Researcher: An arginine on a helix stands out in this site on Gp40, from Enquatrovirus, because it faces both acidic and basic side chains of our antibody Fv.

The target sequence is: MTKQIEEKKHHWLVAAQLTFVIPDNKDGQEGAVIVQNTMLLTEEKQVTFRDLGRAQSALFQNLNDRFGQVVDVRDIVFLNVSYLGHMSQPDFQQNLVTKDTAAKKAKLKAVE

The starting Fv is: VH: EVQLVQSGAEVKKPGASVKVSCKASGYTFTSYPIHWVRQAPGQGLEWIGGISMKHDSAFYRRKFQGRVTMTADTSTSTVYMELSSLRSEDTAVYYCARNEFSLNSLDYWGQGTLVTVSS VL: DVQVTQSPSSLSASVGDRVTITCRSSESLFKNFFIGFLSWYLHKPGKAPQLLIYEIDRRASGVPDRFSGSGSGTDFTLTISSLQPEDFATYYCQQSSQQSSTFGQGTKVEIK

Structure prediction before any mutation:
Amino acid sequence: MTKQIEEKKHHWLVAAQLTFVIPDNKDGQEGAVIVQNTMLLTEEKQVTFRDLGRAQSALFQNLNDRFGQVVDVRDIVFLNVSYLGHMSQPDFQQNLVTKDTAAKKAKLKAVE
Amino acid sequence: EVQLVQSGAEVKKPGASVKVSCKASGYTFTSYPIHWVRQAPGQGLEWIGGISMKHDSAFYRRKFQGRVTMTADTSTSTVYMELSSLRSEDTAVYYCARNEFSLNSLDYWGQGTLVTVSS
Amino acid sequence: DVQVTQSPSSLSASVGDRVTITCRSSESLFKNFFIGFLSWYLHKPGKAPQLLIYEIDRRASGVPDRFSGSGSGTDFTLTISSLQPEDFATYYCQQSSQQSSTFGQGTKVEIK
Repeated sequence: MTKQIEEKKHHWLVAAQLTFVIPDNKDGQEGAVIVQNTMLLTEEKQVTFRDLGRAQSALFQNLNDRFGQVVDVRDIVFLNVSYLGHMSQPDFQQNLVTKDTAAKKAKLKAVE
Repeated sequence: EVQLVQSGAEVKKPGASVKVSCKASGYTFTSYPIHWVRQAPGQGLEWIGGISMKHDSAFYRRKFQGRVTMTADTSTSTVYMELSSLRSEDTAVYYCARNEFSLNSLDYWGQGTLVTVSS
Repeated sequence: DVQVTQSPSSLSASVGDRVTITCRSSESLFKNFFIGFLSWYLHKPGKAPQLLIYEIDRRASGVPDRFSGSGSGTDFTLTISSLQPEDFATYYCQQSSQQSSTFGQGTKVEIK
């Protein structure tokens, strides 16, 4: 297993409203609206227009996955862009309770 | 390393159909859509459509709707494009290309397949 | 459908010249989206097209620094800062969405 150094990135929570049409047997005339979140990672503590474009692409992919097909997105409105911090992916995911962590906490409680 | 290898040249009569294959290797086949682009003699590039194997979803330029069908065989990592009711104007080199969603572009292309439609 | 128009249709230039090719979209790529997807390709006779620029201004892997992209809204530009002998080819811009794509008509770059 190759050891790699996890690079720190600026993490942003991005919320957007998507307006879209699902092509179906009824001629794809059903319009819909959904609000979705995605994580945006940046090299600097700033969000450029291009960074919003990357967030847009991630939201489109999430929508396609949700509906199990390539969806015709007609509009996007960004609702919020919130800064979460400068951290690695493992650090972002810390506080997940593992089997070993839960067992250790249970042991410490019993000794008290 | 990424390769798209297409089937050989075809000669067809007007009104016939043609089915061109595109075999992918060197990457996870189902993770990237395949698009088809053609170039008629003396003309520019013309997008025909694409297929997402991840979603089992094909999408076509309106001009080709009803004449084109794109399918995939995951067991052989091969995409097929079938164009029916051929006309002389369909004479072209047909390319398959991999669509990289994060780049939203066609990053690897097949070698092309000449389809000639003549009486 | 969005149409894209390239200008000029052809040009003659000498090795070392600065070459500029324009791609104009019939609708703003940012009308309903933060970033529209625009790419540039190089095509030589007898060869498959080659991706040069993606996301308006990002060079594809292995593409020399002399190629650059720029633009916004409806107007986009490919620039070759110092034309080399291997750069004689036809260049295409491409505007795309998840379910559609349009190529410009091409610009042929010839040696003077």

What does the interface look like?

Modeller: That arginine is Arg50, and it meets CDR-L2. CDR-L1 covers a hydrophobic patch around Phe49 and Phe78, CDR-H3 touches Gln61, and CDR-H2 and CDR-L3 converge on the loop carrying Val70. All structures and effects on binding here are computed, not measured. HC and LC mark the binder's heavy and light chains, and unprefixed residues are the target's. Numbering is sequential along each chain.

Researcher: How's binding affected by HC F101A with LC N32Y?

Modeller: Very negatively, by prediction, so the start remains the incumbent, our best design so far. HC Phe101 in CDR-H3 rests against Gln61, while LC Asn32 in CDR-L1 only grazes Arg74, Asp75 and Ile76. The variant cannot be placed reliably on the target, so there are no new contacts to show which substitution is responsible.

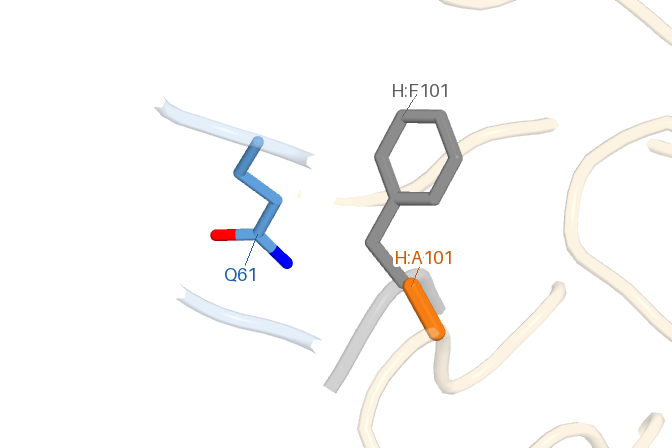
HC F101A beside Gln61, with the old side chain gray, the new one orange and the target blue. Throughout, dashed lines are the polar contacts of just the one model drawn; the description keeps to bonds found in a majority of the models.

Researcher: How would you characterise the impact of LC F34M and LC D57Q on the bound state?

Modeller: The modelled bound state is greatly destabilised, and neither is kept. LC Phe34 lies against Phe49, Leu52 and Phe78, and LC Asp57 in CDR-L2 forms a salt bridge with Arg50. Giving up an aromatic ring and a complementary charge together could be costly, but the variant's pose is too uncertain to confirm that.

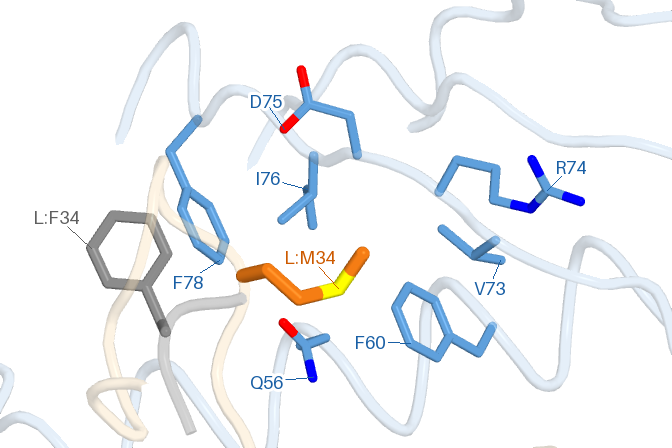
LC F34M with Gln56, Phe60, Ile76 and Phe78.

Researcher: Rate LC F33N plus LC Q99R as a modification to binding.

Modeller: Beneficial, the predictions suggest, and both enter the incumbent. LC Phe33 leans on Gln56, Phe60 and Arg74, whereas asparagine hydrogen-bonds to Asp75 and the Ile76 backbone, which may suit this strand's polar groups. In CDR-L3, LC Arg99 keeps glutamine's contacts with Val70 and Asp72, including the hydrogen bond to the Val70 backbone, and also reaches Pro23. Either substitution could supply the gain.

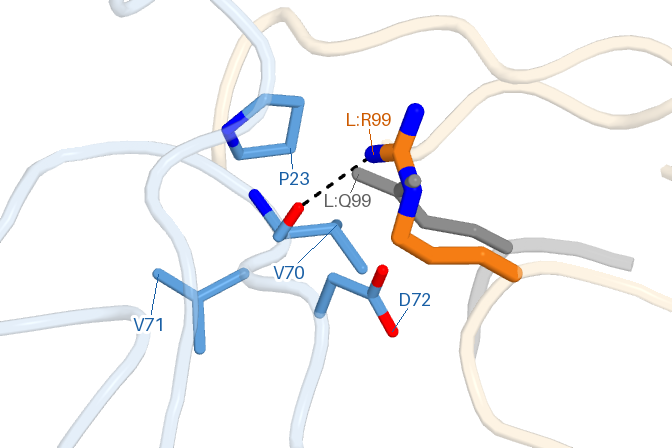
LC Q99R with Pro23, Val70 and Asp72.

Researcher: Should HC P33F and HC M53P go into the affinity-maturation round?

Modeller: Yes; they are predicted to boost binding, and both carry forward. In CDR-H1, HC Pro33 makes no lasting contact, but phenylalanine settles against Val70, a natural hydrophobic partner. HC position 53 in CDR-H2 has no steady contact before or after, so any contribution from its proline is presumably indirect.

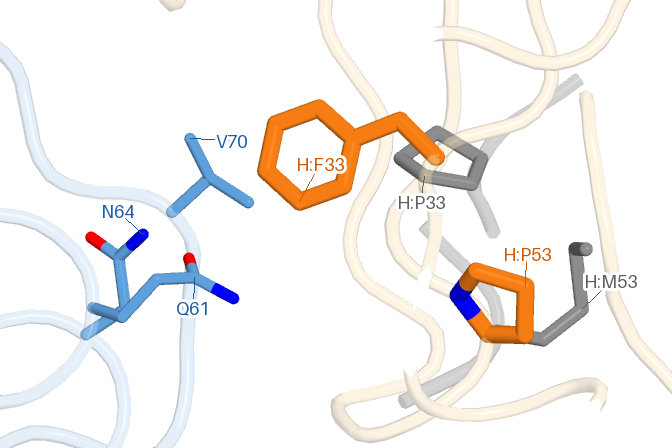
HC P33F and HC M53P with Gln61, Asn64 and Val70.

Researcher: How's binding affected by HC K54Y with LC F34H?

Modeller: Negatively, by a wide computed margin, so the incumbent stays. HC Lys54 in CDR-H2 pairs with Asp65, and LC Phe34 by now sits against Phe60 and the strand from Val73 to Ile76. Tyrosine cannot form that salt bridge, and histidine is more polar than phenylalanine. Both are plausible costs, though no dependable pose emerges.

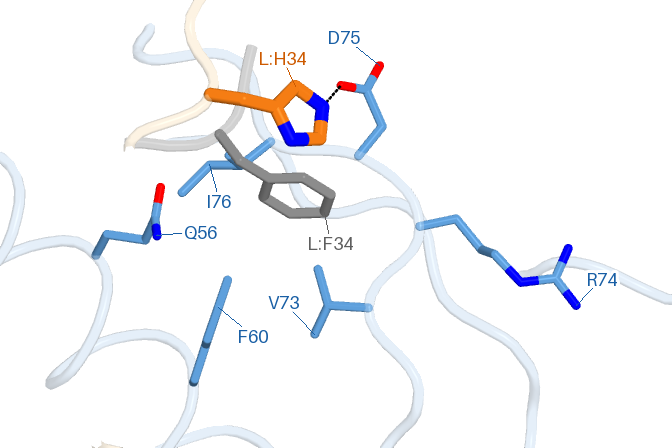
LC F34H with Phe60 and the strand from Val73 to Ile76.

Researcher: What do LC N32K and LC F37D do to the bound state?

Modeller: It is essentially unaltered in the prediction, and neither is adopted. LC Lys32 skims Asp75 just as asparagine does. LC Asp37 loses the phenylalanine's contact with Gly53, while LC Glu55 gains a salt bridge to Arg54. The Gly53 contact may be dispensable, or its loss offset.

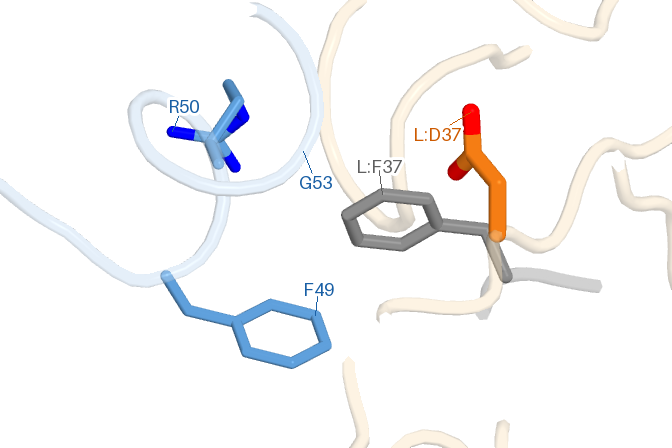
LC F37D with Phe49, Arg50 and Gly53.

Researcher: Rate HC K54H together with LC F37W.

Modeller: Very harmful to predicted binding, so both are dropped. HC His54 hardly reaches Asp65, and lysine's salt bridge is gone. LC Trp37 lies against Phe49 and Arg50 instead of Gly53. Both variants lacking HC Lys54 fare badly, which suggests its long, charged side chain matters, although each carries another substitution.

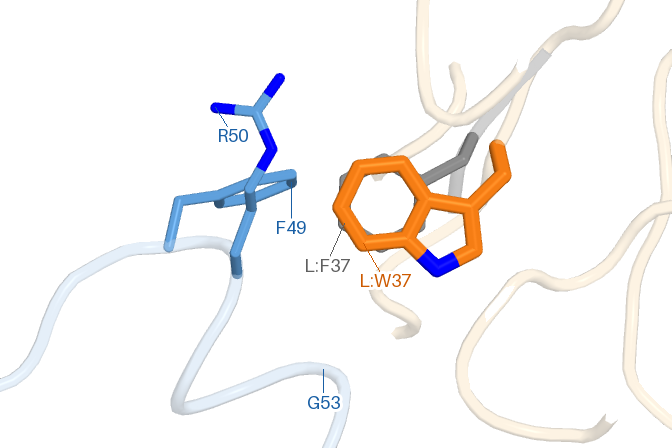
LC F37W with Phe49, Arg50 and Gly53.

Researcher: Should HC S52L and HC H55I go into the maturation round?

Modeller: No; this CDR-H2 pair is expected to undermine binding. HC Leu52 makes fuller contact with Val70 than serine does. HC Ile55 still touches Asn64, Gly68 and Gln69, but cannot make histidine's hydrogen bond to Asp65, and HC Ser57 no longer rests on Val70. The added hydrophobic bulk apparently fails to repay those losses.

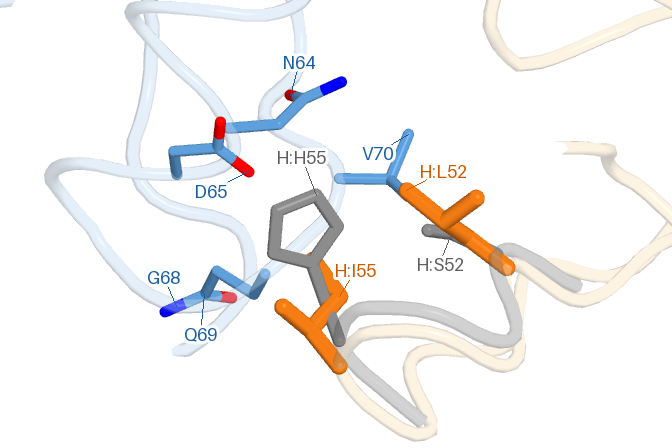
HC H55I and HC S52L with Asn64, Asp65, Gln69 and Val70.

Researcher: How's binding affected by LC N33H with LC I35Y?

Modeller: It isn't, really, as modelled, and the incumbent stands. LC His33 preserves the hydrogen bond to Asp75. LC Tyr35 covers Phe49, Leu52, Gly53 and Phe78 as isoleucine does, and its backbone still bonds to Gln56. Each seems able to do its predecessor's job. Meanwhile, LC Glu55 switches from Arg50 to Arg54.

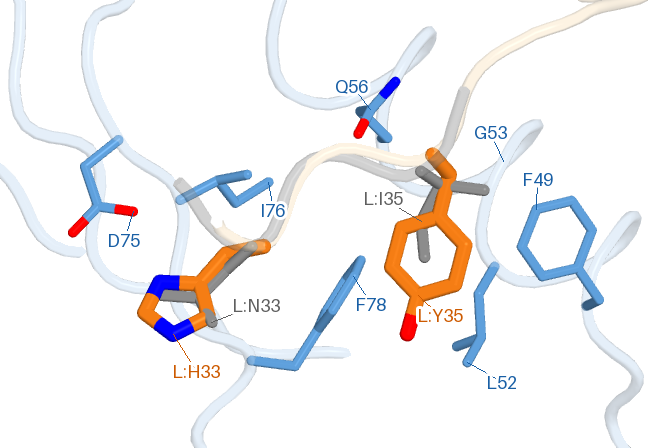
LC I35Y and LC N33H with Phe49, Leu52, Asp75 and Phe78.

Researcher: How would you characterise the bound state with HC F33L and LC R58W?

Modeller: Destabilised, according to the prediction, so neither is retained. HC Leu33 loses the contact that phenylalanine makes with Val70. In CDR-L2, LC Trp58 stays against Arg50 and removes the like-charge pairing of LC Arg58. That relief may be outweighed by the lost packing or by tryptophan's bulk.

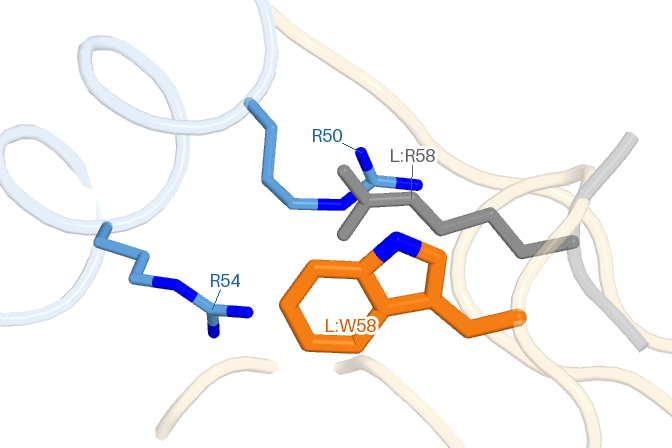
LC R58W with Arg50 and Arg54.

Researcher: Rate HC F101P plus LC N32P.

Modeller: Most likely neutral for computed binding, leaving the incumbent in place. HC Pro101 still meets Gln61 but loses the target's Ser57, whose hydrogen bond passes to the backbone of HC Ser102. LC Pro32 merely brushes Ile76. So an aromatic ring at HC position 101 appears unnecessary here, and its loss alone may not explain the earlier alanine variant.

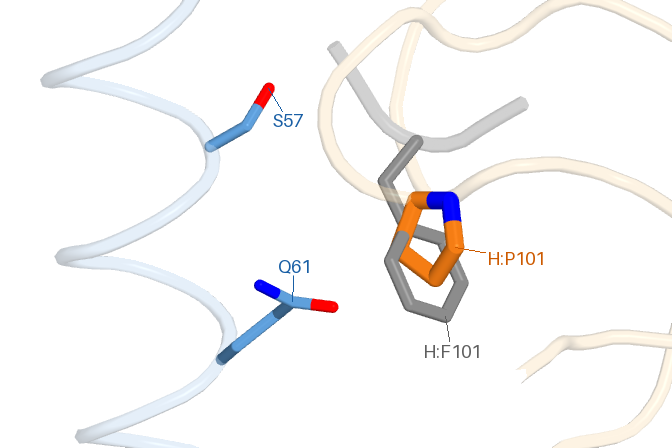
HC F101P with the target's Ser57 and Gln61.

Researcher: Do HC S57M and LC R58Y belong in the maturation round?

Modeller: No; they are predicted to undermine binding severely. In CDR-H2, HC Met57 reaches Pro23 but forfeits serine's hydrogen bond to the Val70 backbone. LC Tyr58 hydrogen-bonds to Arg50, which looks favourable. The missing serine hydroxyl is a plausible cause, though both variants with an aromatic at LC position 58 lose ground.

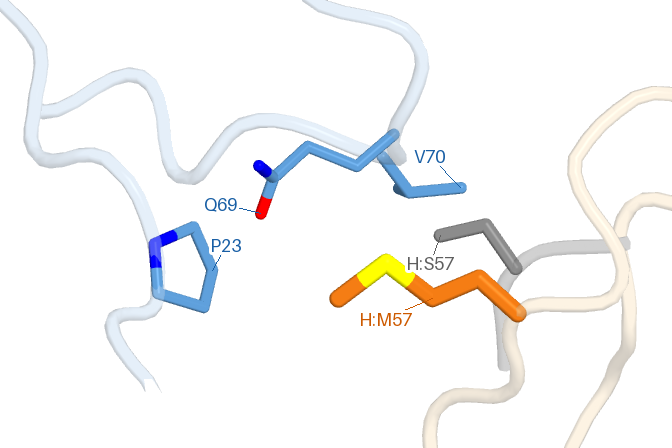
HC S57M with Pro23, Gln69 and Val70.

Researcher: How's binding affected by HC S102G with LC R58G?

Modeller: Hardly at all, in the model, and neither is taken up. HC position 102 only grazes Arg54 and the target's Ser57, as serine or glycine. LC Gly58 sheds both the packing against Arg50 and the charge repulsion, effects that may cancel.

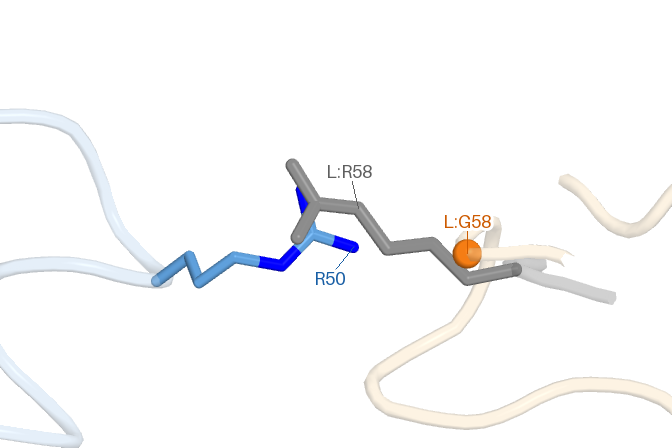
LC R58G beside Arg50.

Researcher: What is the impact of LC D57Y and LC Q98A on the bound state?

Modeller: The computed complex is destabilised, so the incumbent holds. LC Tyr57 loses aspartate's salt bridge to Arg50 and finds no steady replacement. In CDR-L3, LC Ala98 still touches Phe60 but lacks the amide that bonds to the Val71 backbone. Either lost polar interaction could account for the decline.

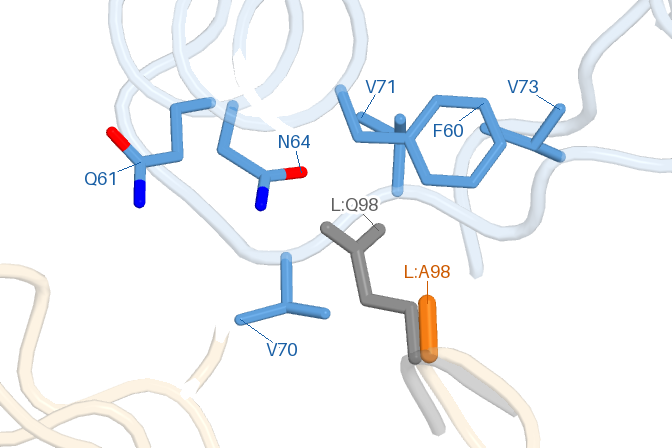
LC Q98A with Phe60, Asn64, Val70 and Val71.

Researcher: Rate HC L103V together with LC N32L.

Modeller: Beneficial for predicted binding, and this variant becomes the incumbent. In CDR-H3, HC Val103 rests against Arg54, where leucine has no stable contact. LC Leu32 exchanges asparagine's glancing touch on Asp75 for packing against Phe49 and Phe78, which suits a nonpolar side chain. LC Asn33 also gains a backbone-to-backbone hydrogen bond with Ile76, and LC Glu55 a salt bridge with Arg54. The credit belongs to the pair.

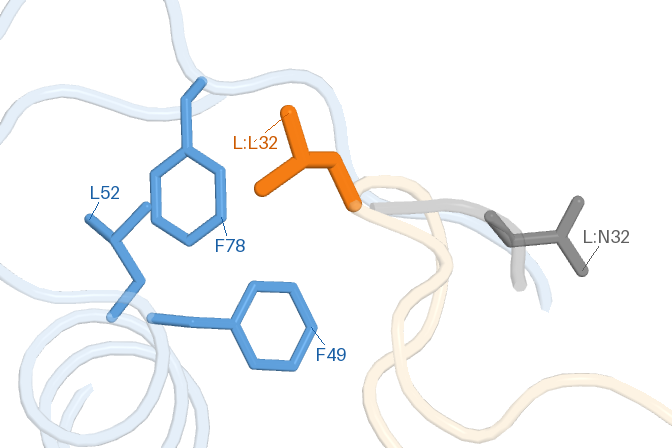
LC N32L with Phe49, Leu52 and Phe78, the old binder laid onto the new pose.

Researcher: Should LC N33F and LC Q98M go into the maturation round?

Modeller: No; modelled binding falls sharply. LC Phe33 lies against Asp75 and Ile76 without asparagine's hydrogen bonds to them. LC Met98 touches Phe60 and the target's Ser57, but loses the Val70 contact and the Asn64 hydrogen bond that glutamine makes in this incumbent. Nonpolar contact seems a poor exchange at one or both positions.

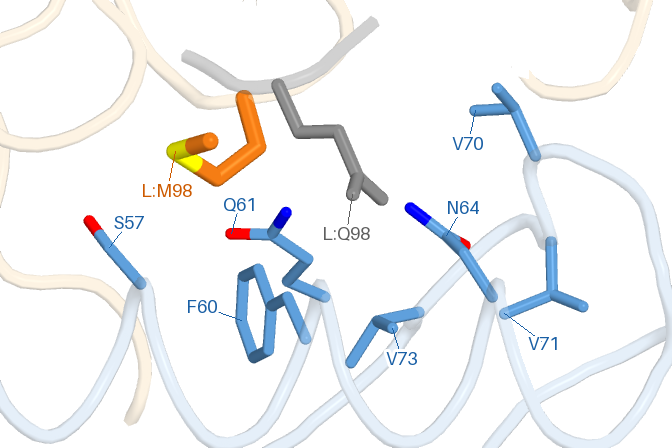
LC Q98M with the target's Ser57, Phe60, Asn64 and Val70.

Researcher: Which design is best overall?

Modeller: The one combining HC P33F, HC M53P and HC L103V with LC N32L, LC F33N and LC Q99R. It is predicted to bind far better than the start, with a confidently modelled interface.

Its sequence is: VH: EVQLVQSGAEVKKPGASVKVSCKASGYTFTSYFIHWVRQAPGQGLEWIGGISPKHDSAFYRRKFQGRVTMTADTSTSTVYMELSSLRSEDTAVYYCARNEFSVNSLDYWGQGTLVTVSS VL: DVQVTQSPSSLSASVGDRVTITCRSSESLFKLNFIGFLSWYLHKPGKAPQLLIYEIDRRASGVPDRFSGSGSGTDFTLTISSLQPEDFATYYCQQSSQRSSTFGQGTKVEIK

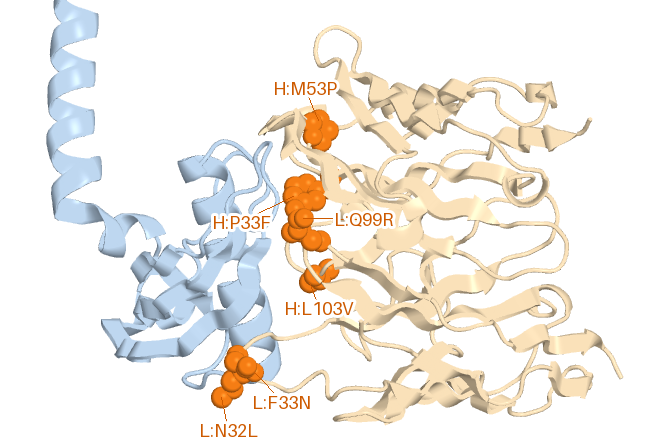
The final complex, with the target pale blue, the binder pale orange and side chains that differ from the start as orange spheres.

Researcher: What does this target want from a binder?

Modeller: The predictions favour hydrophobic cover in two places. LC Phe30, LC Leu32 and LC Ile35 gather on the patch around Phe49 and Phe78, while HC Phe33 and HC Phe59 meet Val70. LC Phe34 adds an aromatic ring against Phe60 and Val73.

They also favour complementary charges: HC Lys54 for Asp65, LC Arg99 for Asp72, LC Asp57 for Arg50 and LC Glu55 for Arg54. Hydrogen-bonding side chains complete the interface, with HC His55 at Asp65, HC Ser57 at the Val70 backbone, LC Gln98 at Asn64, and asparagine or histidine at LC position 33 facing Asp75.

Because the substitutions come in pairs, these individual preferences are inferences. HC position 102 looks tolerant, and LC position 58 accepts glycine, though aromatics there are suspect. The predictions argue most against replacing HC Lys54 or LC Phe34, and against trading a well-placed hydrogen bond or salt bridge for hydrophobic bulk.